Target, an anti-sigma factor antagonist from Fusobacteriota, possibly one domain of the full protein: MLEKEIVNNRVIVSIDMDFTIQEARELKREMKIWEAEDIINVVLDMSRVKYIDSSAIGVLVTLLKYTKKQNGSLKLYSVGDDVMRILKLVNLVSFFDITDKLE
Starting binder, a 74-residue minibinder: SPSGASPERRAEVKALLREHSSKVLKLLGSITKEIKEKNAGKSTDEILDIIDEEFKKVFPVDEPVQDEIMALLN

Proteins of this family help bacteria control which sigma factors are free to act. The site combines a greasy surface with a charged rim. Target Ile57, Val61, Leu64, Ile86, Leu89, Val90, Leu92 and Phe95 supply the nonpolar ground. Target Arg25, Lys28, Lys65 and Lys68 add positive charge, while Asp18 and Asp53 add negative charge near Tyr51 and Ser54.

The starting binder covers this site mainly with two helices. On helix 1, Leu25 sits among target Asp53, Ser54, Ile86 and Val90, while Ser21, Thr32 and Lys36 reach target backbone with side-chain hydrogen bonds. On helix 2, Leu48, Ile51 and Phe55 face the nonpolar ground, and Asp45, Asp49 and Asp52 pair with target lysines.

All structures here are modelled, and every verdict on binding is computed from how a structure prediction model rates the interface; nothing is measured. Each variant is built on the running best and compared with it.

## Variant 1: Lys26 to Glu, Leu28 to Ala

Two helix 1 mutations, Lys26 to Glu and Leu28 to Ala, leave the design about level with the start by the score, so the start remains the running best. Lys26 rests against target Leu89, and Glu26 only grazes it. Leu28 packs against target Ser54, whereas the shorter Ala28 just brushes Val90. Elsewhere, the binder's Asp52 gains a hydrogen bond to target Thr62. Perhaps neither original side chain contributes much, though two opposing effects could also cancel.

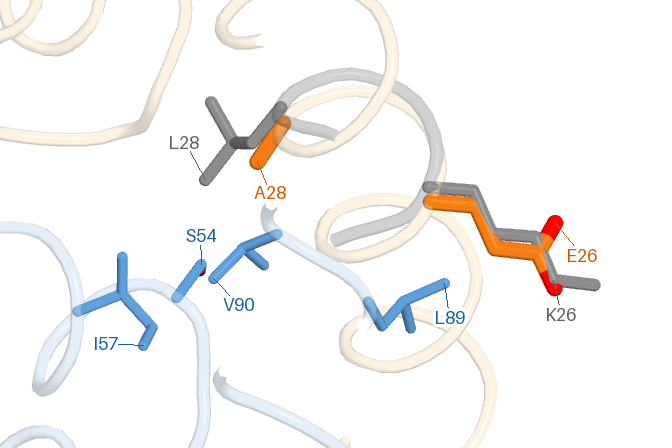
Close-up of Lys26 to Glu and Leu28 to Ala, with target Ser54, Ile57, Leu89 and Val90 drawn; old side chains are gray, new ones orange and the target's residues blue. Throughout, dashed lines are the polar contacts of just the one model drawn; a bond that most other predictions lack is treated as absent in the text.

## Variant 2: Asp52 to Ala, Phe59 to Met

Asp52 to Ala on helix 2 and Phe59 to Met in the following loop give a variant that is superior by the score, and both mutations are carried forward. Asp52 packs against target Val61 and Lys65 and forms a salt bridge with Lys65. Ala52 keeps only the packing on Lys65. At position 59, both Phe and Met lie against target Ser54. The contacts do not explain the gain, since a salt bridge disappears and little replaces it. One inference is that a small nonpolar side chain suits the ground near Val61 better than a charged one, but the pair is not separated.

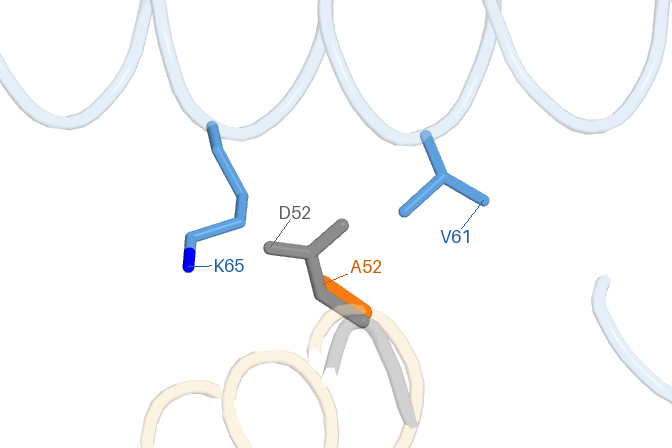
Close-up of Asp52 to Ala, with target Val61 and Lys65 drawn.

## Variant 3: Leu48 to Phe, Glu63 to Asp

With Leu48 to Phe on helix 2 and Glu63 to Asp in a loop, the variant is far superior by the score and becomes the running best. Leu48 already packs against target Leu64, Lys65, Lys68 and Phe95; Phe48 holds all four and adds Val61. Position 63 has no lasting target contact before or after. The larger aromatic surface of Phe48 plausibly accounts for much of the gain, although Glu63 to Asp is not tested alone. Other contacts shift too: Gln66 now hydrogen-bonds to target Ser55 and Thr32 to Asn91, while Asp49 loses its salt bridge with Lys65 and Phe55 its packing on Ile57.

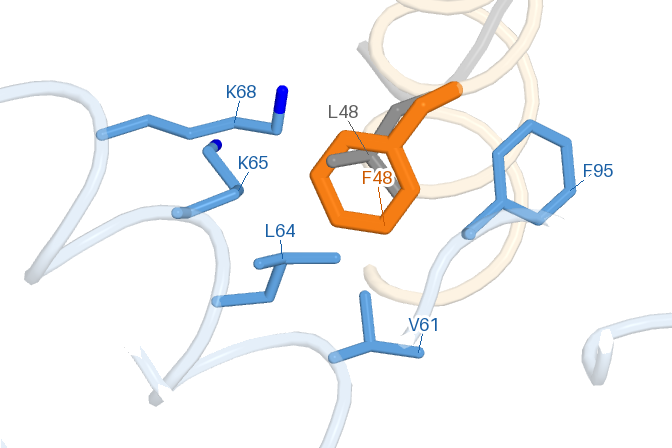
Close-up of Leu48 to Phe, with target Val61, Leu64, Lys65, Lys68 and Phe95 drawn.

## Variant 4: Leu28 to Tyr, Thr44 to Gln

Leu28 to Tyr on helix 1, paired with Thr44 to Gln on helix 2, is inferior by the score, and the running best stands. Leu28 merely grazes target Ile57 and Val90, whereas Tyr28 packs on both and on Ser54. Gln44 stays against target Phe95, as Thr44 does, and the binder's Met70 newly meets target Ile21. More contact therefore accompanies a poorer result. The bulk of Tyr28 may cost more than its extra contacts return, but Gln44 could equally be responsible.

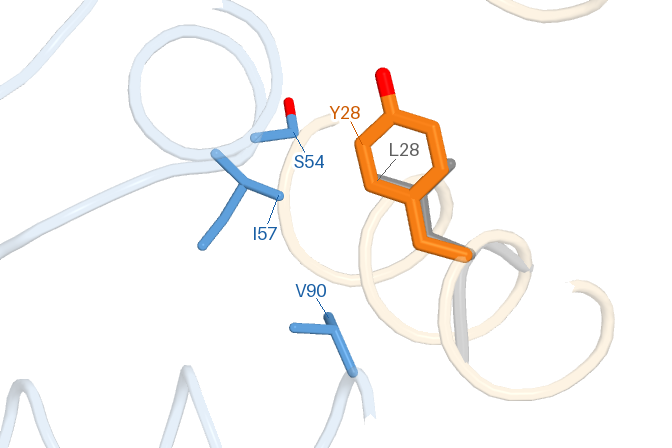
Close-up of Leu28 to Tyr, with target Ser54, Ile57 and Val90 drawn.

## Variant 5: Thr44 to Gln, Lys56 to Ala

Here Thr44 to Gln recurs, now with Lys56 to Ala, also on helix 2. This variant too is inferior by the score and is set aside. Gln44 keeps its place against target Phe95 and gains a hydrogen bond to Ser94. Lys56 sits near target Lys65, an unfavorable pairing of like charges, and Ala56 removes it without making a contact of its own. Met70 picks up target Ile21 and Gln22, but Gln66 loses its hydrogen bond to Ser55. That lost bond may contribute; which mutation does the harm remains open.

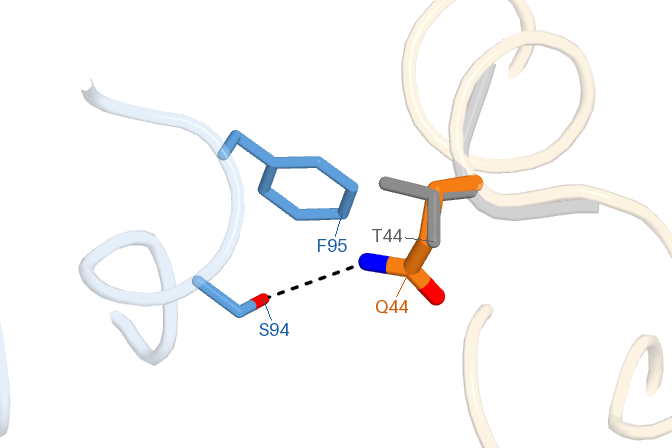
Close-up of Thr44 to Gln, with target Ser94 and Phe95 drawn.

## Variant 6: Phe48 to Pro, Phe55 to Tyr

Two helix 2 mutations, Phe48 to Pro and Phe55 to Tyr, make a variant that is far inferior by the score; the running best is kept. Phe48 spans target Val61, Leu64, Lys65, Lys68 and Phe95, but Pro48 reaches only Leu64 and Phe95. Tyr55 holds the same neighbors as Phe55, target Val61 and Leu92. Thr44 also loses its packing on Phe95. Proline disrupts helices and here gives up much of the aromatic contact, a likely reason for the size of the drop, though Tyr55 may add to it.

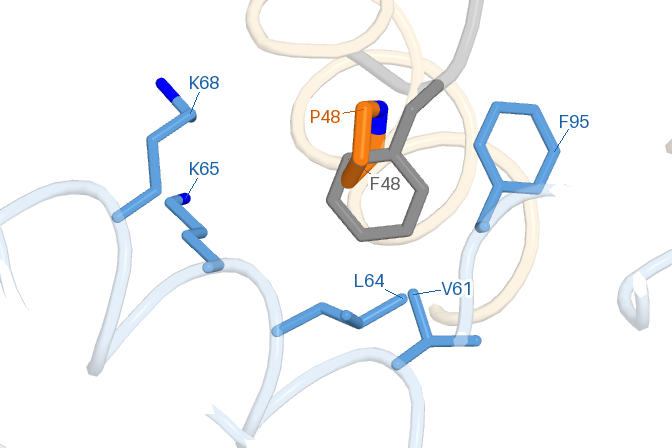
Close-up of Phe48 to Pro, with target Val61, Leu64, Lys65, Lys68 and Phe95 drawn.

## Variant 7: Lys36 to Pro, Val61 to Met

Lys36 to Pro on helix 1 and Val61 to Met in a binder loop yield a variant that is inferior by the score, so neither is retained. Lys36 hydrogen-bonds through its side chain to the backbone of target Asn91 and packs on Asn91 and Phe95; Pro36 has no lasting contact. The binder's Val61 lightly touches several target residues, among them Ile21, Ala24 and Lys28, while Met61 makes a backbone hydrogen bond to Lys28. Ile47 loses target Phe95, and Gln66 loses its bond to Ser55. Proline's poor fit within a helix may explain part of the loss, but Met61 is not ruled out.

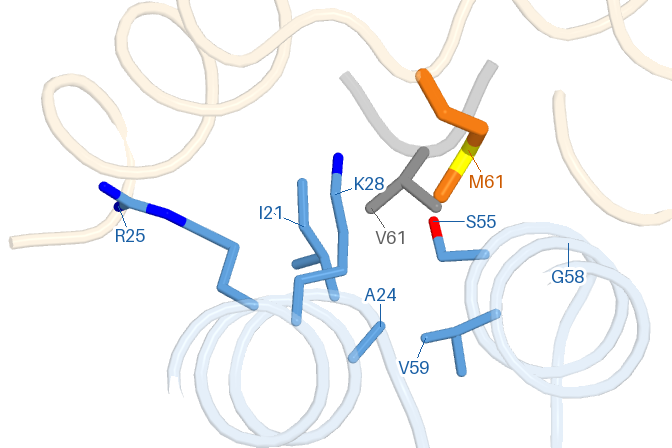
Close-up of Val61 to Met, with target Ile21, Ala24, Arg25, Lys28, Ser55, Gly58 and Val59 drawn.

## Variant 8: Lys14 to Arg, Lys36 to Arg

Lys14 to Arg and Lys36 to Arg, both on helix 1, bring no real change by the score, and the running best stays as it was. Lys14 only skims target Asp18, and Arg14 makes no lasting contact. Arg36 preserves the side-chain hydrogen bond to the backbone of target Asn91, stays against Phe95 and adds a hydrogen bond to Ser94, while giving up the packing on Asn91. Both mutations keep the positive charge, which fits the near-even result.

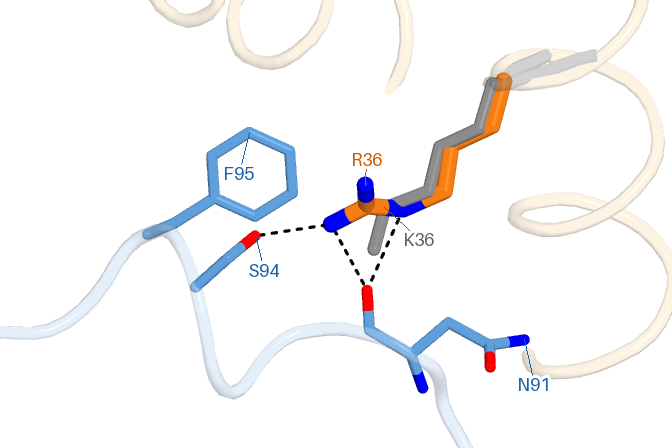
Close-up of Lys36 to Arg, with target Asn91, Ser94 and Phe95 drawn.

## Variant 9: Ser21 to Asn, Asp45 to Asn

Ser21 to Asn on helix 1 joins Asp45 to Asn on helix 2, and the variant is inferior by the score; both are dropped. Ser21 hydrogen-bonds to the backbone of target Ser54. Asn21 still hydrogen-bonds to Ser54 and also packs on Asp53. Asp45 has a salt bridge with target Lys68, which Asn45 replaces with a hydrogen bond. Thr32 also loses its hydrogen bond to Asn91. Removing a negative charge opposite a lysine is a reasonable suspect, but the larger side chain at 21 may matter as well.

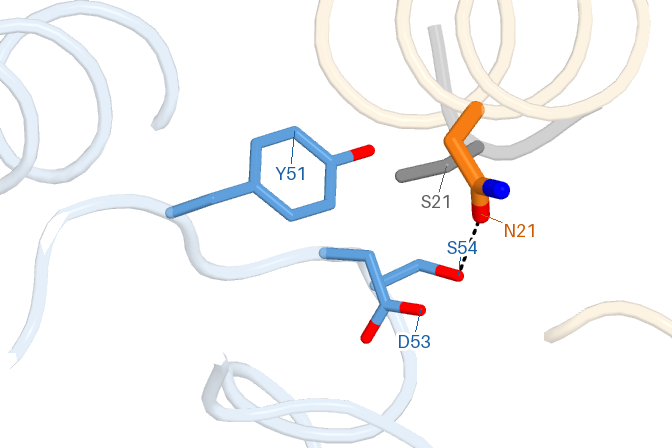
Close-up of Ser21 to Asn, with target Tyr51, Asp53 and Ser54 drawn.

## Variant 10: Ser21 to Asn, Ala52 to Asp

Ser21 to Asn appears again, this time with Ala52 to Asp, which restores the starting residue on helix 2. The result is inferior by the score, and the running best holds. Asn21 makes more contacts than Ser21, with hydrogen bonds to target Tyr51 and Ser54 and packing on Asp53. Asp52 moves from Lys65 to Val61 without regaining its original salt bridge; the binder's Asp49 pairs with Lys65 instead. Gln66 loses its hydrogen bond to Ser55. A charge placed against nonpolar Val61 may be unfavorable, but the two mutations cannot be told apart.

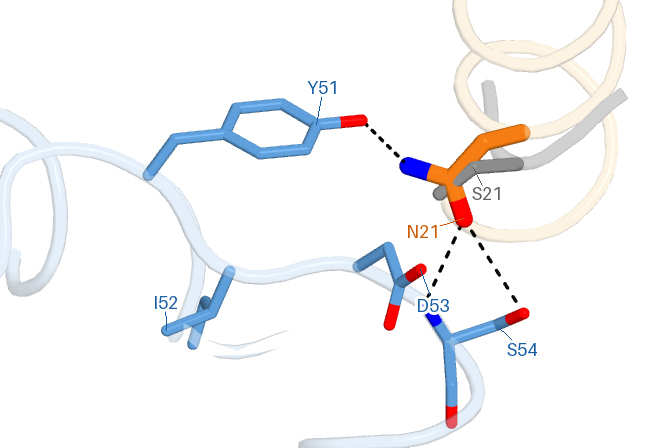
Close-up of Ser21 to Asn, with target Tyr51, Ile52, Asp53 and Ser54 drawn.

## Variant 11: Val24 to Ile, Phe55 to Tyr

Val24 to Ile on helix 1 with Phe55 to Tyr on helix 2 is inferior by the score, and the variant goes no further. Both mutated positions keep their neighbors: Ile24 packs on target Ser54 as Val24 does, and Tyr55 stays against Val61 and Leu92. Lys26 gains packing on Leu89, while Thr32 exchanges its hydrogen bond to Asn91 for packing. The direct contacts say little about the loss. Tyrosine's polar hydroxyl in a nonpolar setting is one possible cause.

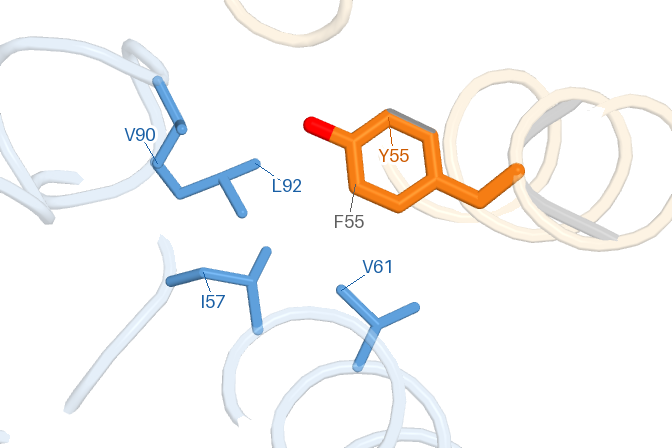
Close-up of Phe55 to Tyr, with target Ile57, Val61, Val90 and Leu92 drawn.

## Variant 12: Arg18 to Gly, Leu25 to Ile

On helix 1, Arg18 to Gly and Leu25 to Ile together are far inferior by the score, leaving the running best in place. Arg18 packs on target Tyr51, and Gly18 touches nothing. Ile25 retains Leu25's contacts with target Ser54, Ile86 and Val90 and adds Asp53 and Ile57. Thr32 loses its hydrogen bond to Asn91. The broader contacts of Ile25 do not explain so large a drop. The missing side chain at 18 may contribute, yet the changed shape at 25 cannot be excluded.

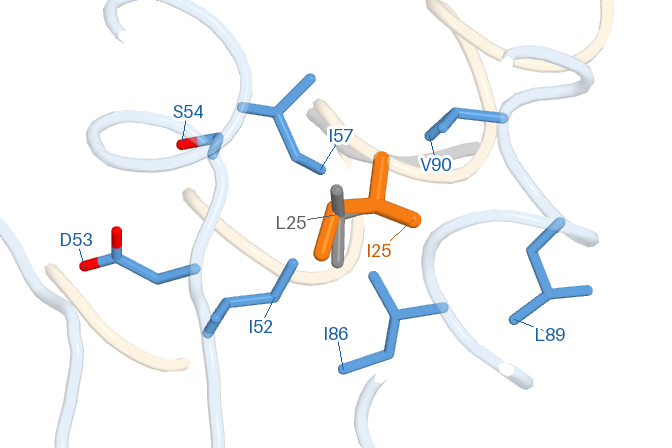
Close-up of Leu25 to Ile, with target Ile52, Asp53, Ser54, Ile57, Ile86, Leu89 and Val90 drawn.

## Variant 13: Thr32 to Leu, Asp62 to Glu

Thr32 to Leu on helix 1 and Asp62 to Glu in a loop produce a variant that is inferior by the score; the running best carries on. Thr32 hydrogen-bonds to the backbone of target Val90 and to Asn91. Leu32 has neither bond and packs on Leu92 instead. Asp62 holds a salt bridge with target Lys28 that the longer Glu62 does not keep, and Asp67 loses its own with Arg25. Phe55 gains Ile57 and Gly58. The lost polar and charged pairings offer a plausible explanation, shared between the two positions.

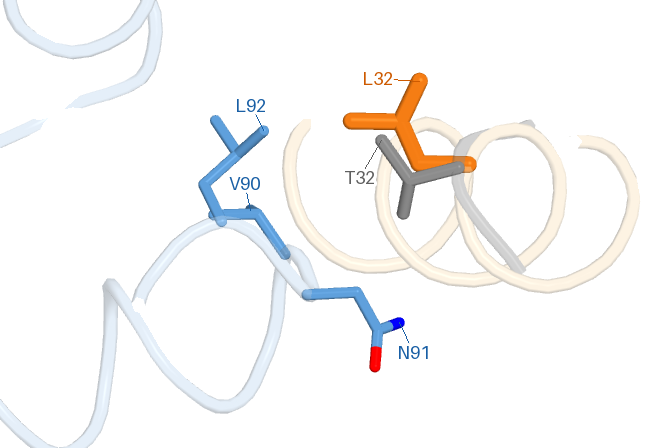
Close-up of Thr32 to Leu, with target Val90, Asn91 and Leu92 drawn.

## Variant 14: Gly29 to Met, Thr44 to Ile

Gly29 to Met on helix 1 and Thr44 to Ile on helix 2 leave the variant roughly level by the score, and the running best is unchanged. Gly29 makes a backbone hydrogen bond to target Asn91; Met29 loses it but packs on Leu89. Ile44 keeps Thr44's place against Phe95. Nearby, Leu28 gains Ile57 as Leu25 loses Val90. New nonpolar contact may offset the missing hydrogen bond.

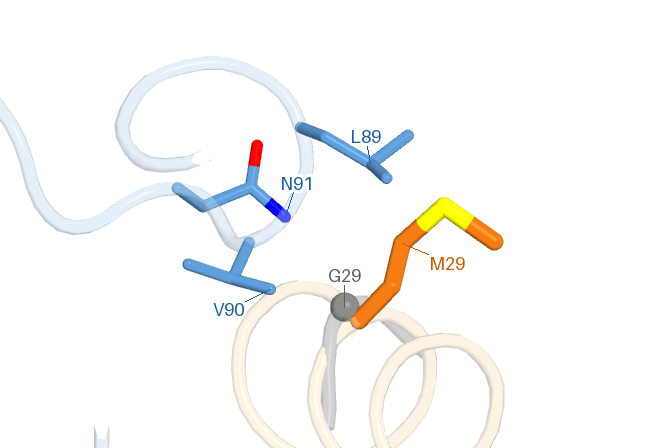
Close-up of Gly29 to Met, with target Leu89, Val90 and Asn91 drawn.

## Variant 15: Lys36 to Ile, Thr44 to Ser

Lys36 to Ile on helix 1, combined with Thr44 to Ser on helix 2, is about even with the running best by the score and does not replace it. Lys36 loses its hydrogen bond to the backbone of target Asn91, and Ile36 only skims Asn91 and Phe95. Ser44, smaller than Thr44, likewise makes just light contact with Phe95. Weaker contacts at both positions thus bring no clear penalty, which suggests that this edge of the interface is tolerant.

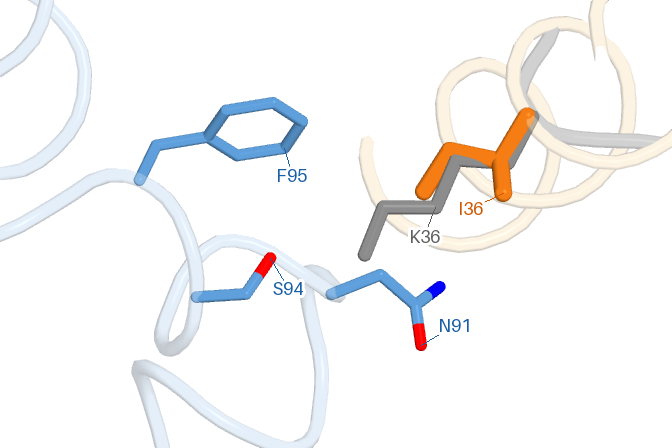
Close-up of Lys36 to Ile, with target Asn91, Ser94 and Phe95 drawn.

## Variant 16: Val24 to Thr, Leu25 to Pro

Neighboring helix 1 mutations, Val24 to Thr and Leu25 to Pro, give a variant that is far inferior by the score, and it is rejected. Val24 packs on target Ser54, while Thr24 has no lasting contact. Leu25 sits against Ser54, Ile86 and Val90; Pro25 leaves all three for Leu89. Ser21 loses its hydrogen bond to the backbone of Ser54, and Ile47 loses Phe95. New contacts, including a Lys14 salt bridge with Asp18, do not compensate. Proline probably disturbs the helix, though Thr24 may share in the loss.

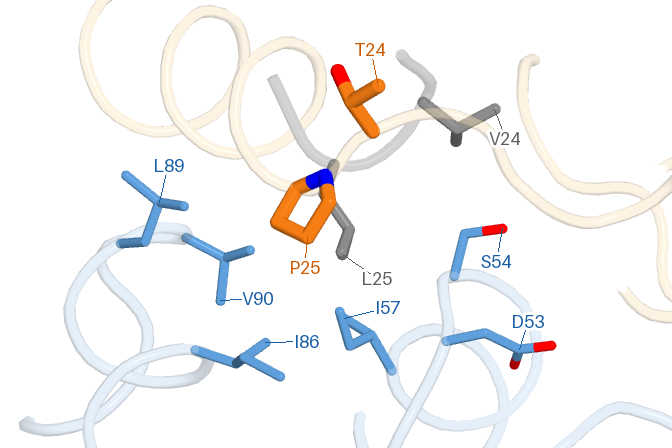
Close-up of Val24 to Thr and Leu25 to Pro, with target Asp53, Ser54, Ile57, Ile86, Leu89 and Val90 drawn.

## Variant 17: Ser21 to Arg, Phe55 to Tyr

Ser21 to Arg on helix 1 meets Phe55 to Tyr on helix 2, and the variant is far inferior by the score; the running best remains. Ser21's hydrogen bond to the backbone of target Ser54 is gone, and Arg21 only glances off Tyr51 and Asp53. Tyr55 keeps Val61 and Leu92 and adds Ile57. Arg18 no longer packs on Tyr51, nor Val24 on Ser54. The much larger Arg21 may crowd a place suited to serine, but Tyr55 is present too.

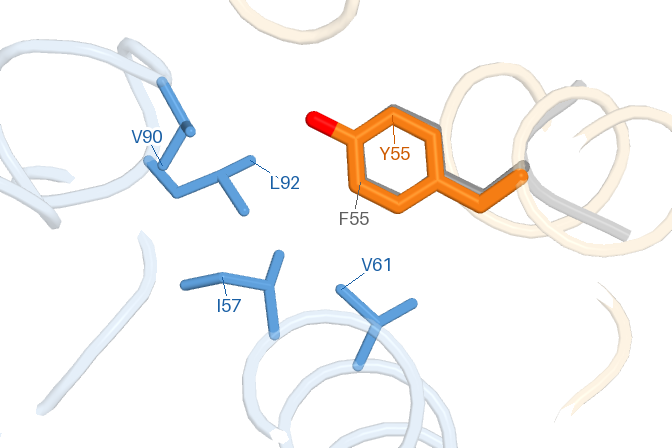
Close-up of Phe55 to Tyr, with target Ile57, Val61, Val90 and Leu92 drawn.

## Variant 18: Phe48 to Glu, Gln66 to His

Phe48 to Glu on helix 2 and Gln66 to His on helix 3 make a variant that is far inferior by the score, so the running best is retained. Glu48 forms a salt bridge with target Lys68 and stays against Phe95, but loses Val61, Leu64 and the packing on Lys65. His66 keeps Ile21 without Gln66's hydrogen bond to Ser55. Thr44 and Ile47 both lose Phe95. One new charge pair apparently cannot replace the broad aromatic contact, although His66 may add to the loss.

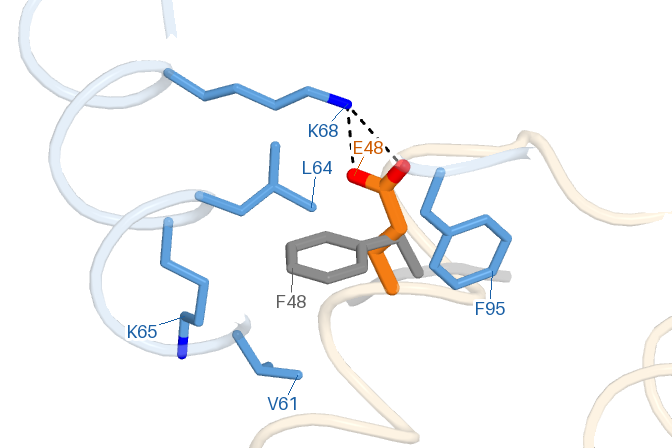
Close-up of Phe48 to Glu, with target Val61, Leu64, Lys65, Lys68 and Phe95 drawn.

## The best design

The overall best is variant 3, which carries Leu48 to Phe, Asp52 to Ala, Phe59 to Met and Glu63 to Asp. It is far superior to the start by the score, and its modelled interface is confident.

Final binder: SPSGASPERRAEVKALLREHSSKVLKLLGSITKEIKEKNAGKSTDEIFDIIAEEFKKVMPVDDPVQDEIMALLN

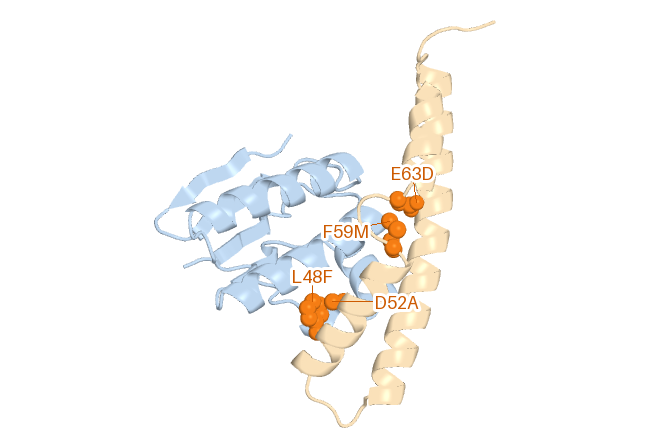
The whole final complex, with the target in pale blue, the binder in pale orange and the side chains that differ from the start as orange spheres.

## What this target wants from a binder

The predictions favor a large aromatic side chain at binder position 48, over target Val61, Leu64, Lys65, Lys68 and Phe95. Phe is the best residue seen there; Leu is weaker, and the variants with Pro or Glu fall far behind. Phe also looks best at 55, near target Val61 and Leu92, since every variant with Tyr there loses, though always alongside another mutation. At 52, small, nonpolar Ala is favored over Asp, again only in paired changes.

On helix 1, the predictions favor Leu at 25 and Val at 24, and a small Ser at 21, where variants with Asn or Arg do worse. Thr at 32 offers hydrogen bonds that Leu cannot. Acidic residues at 45, 62 and 67 suit target Lys68, Lys28 and Arg25, and Gln66 can reach Ser55, but none of these is tested alone.

Some positions seem forgiving. Lys36 can become Arg or Ile, Thr44 can become Ile or Ser, and Gly29 can become Met with little predicted change. The forgiveness has limits: the variant with Pro36 and both variants with Gln44 are worse.

What to avoid, on this evidence, is proline within the binding helices, a charge in place of the aromatic at 48, and bulk at 21. Counting contacts is also a poor guide: several variants gain them and still lose by the score.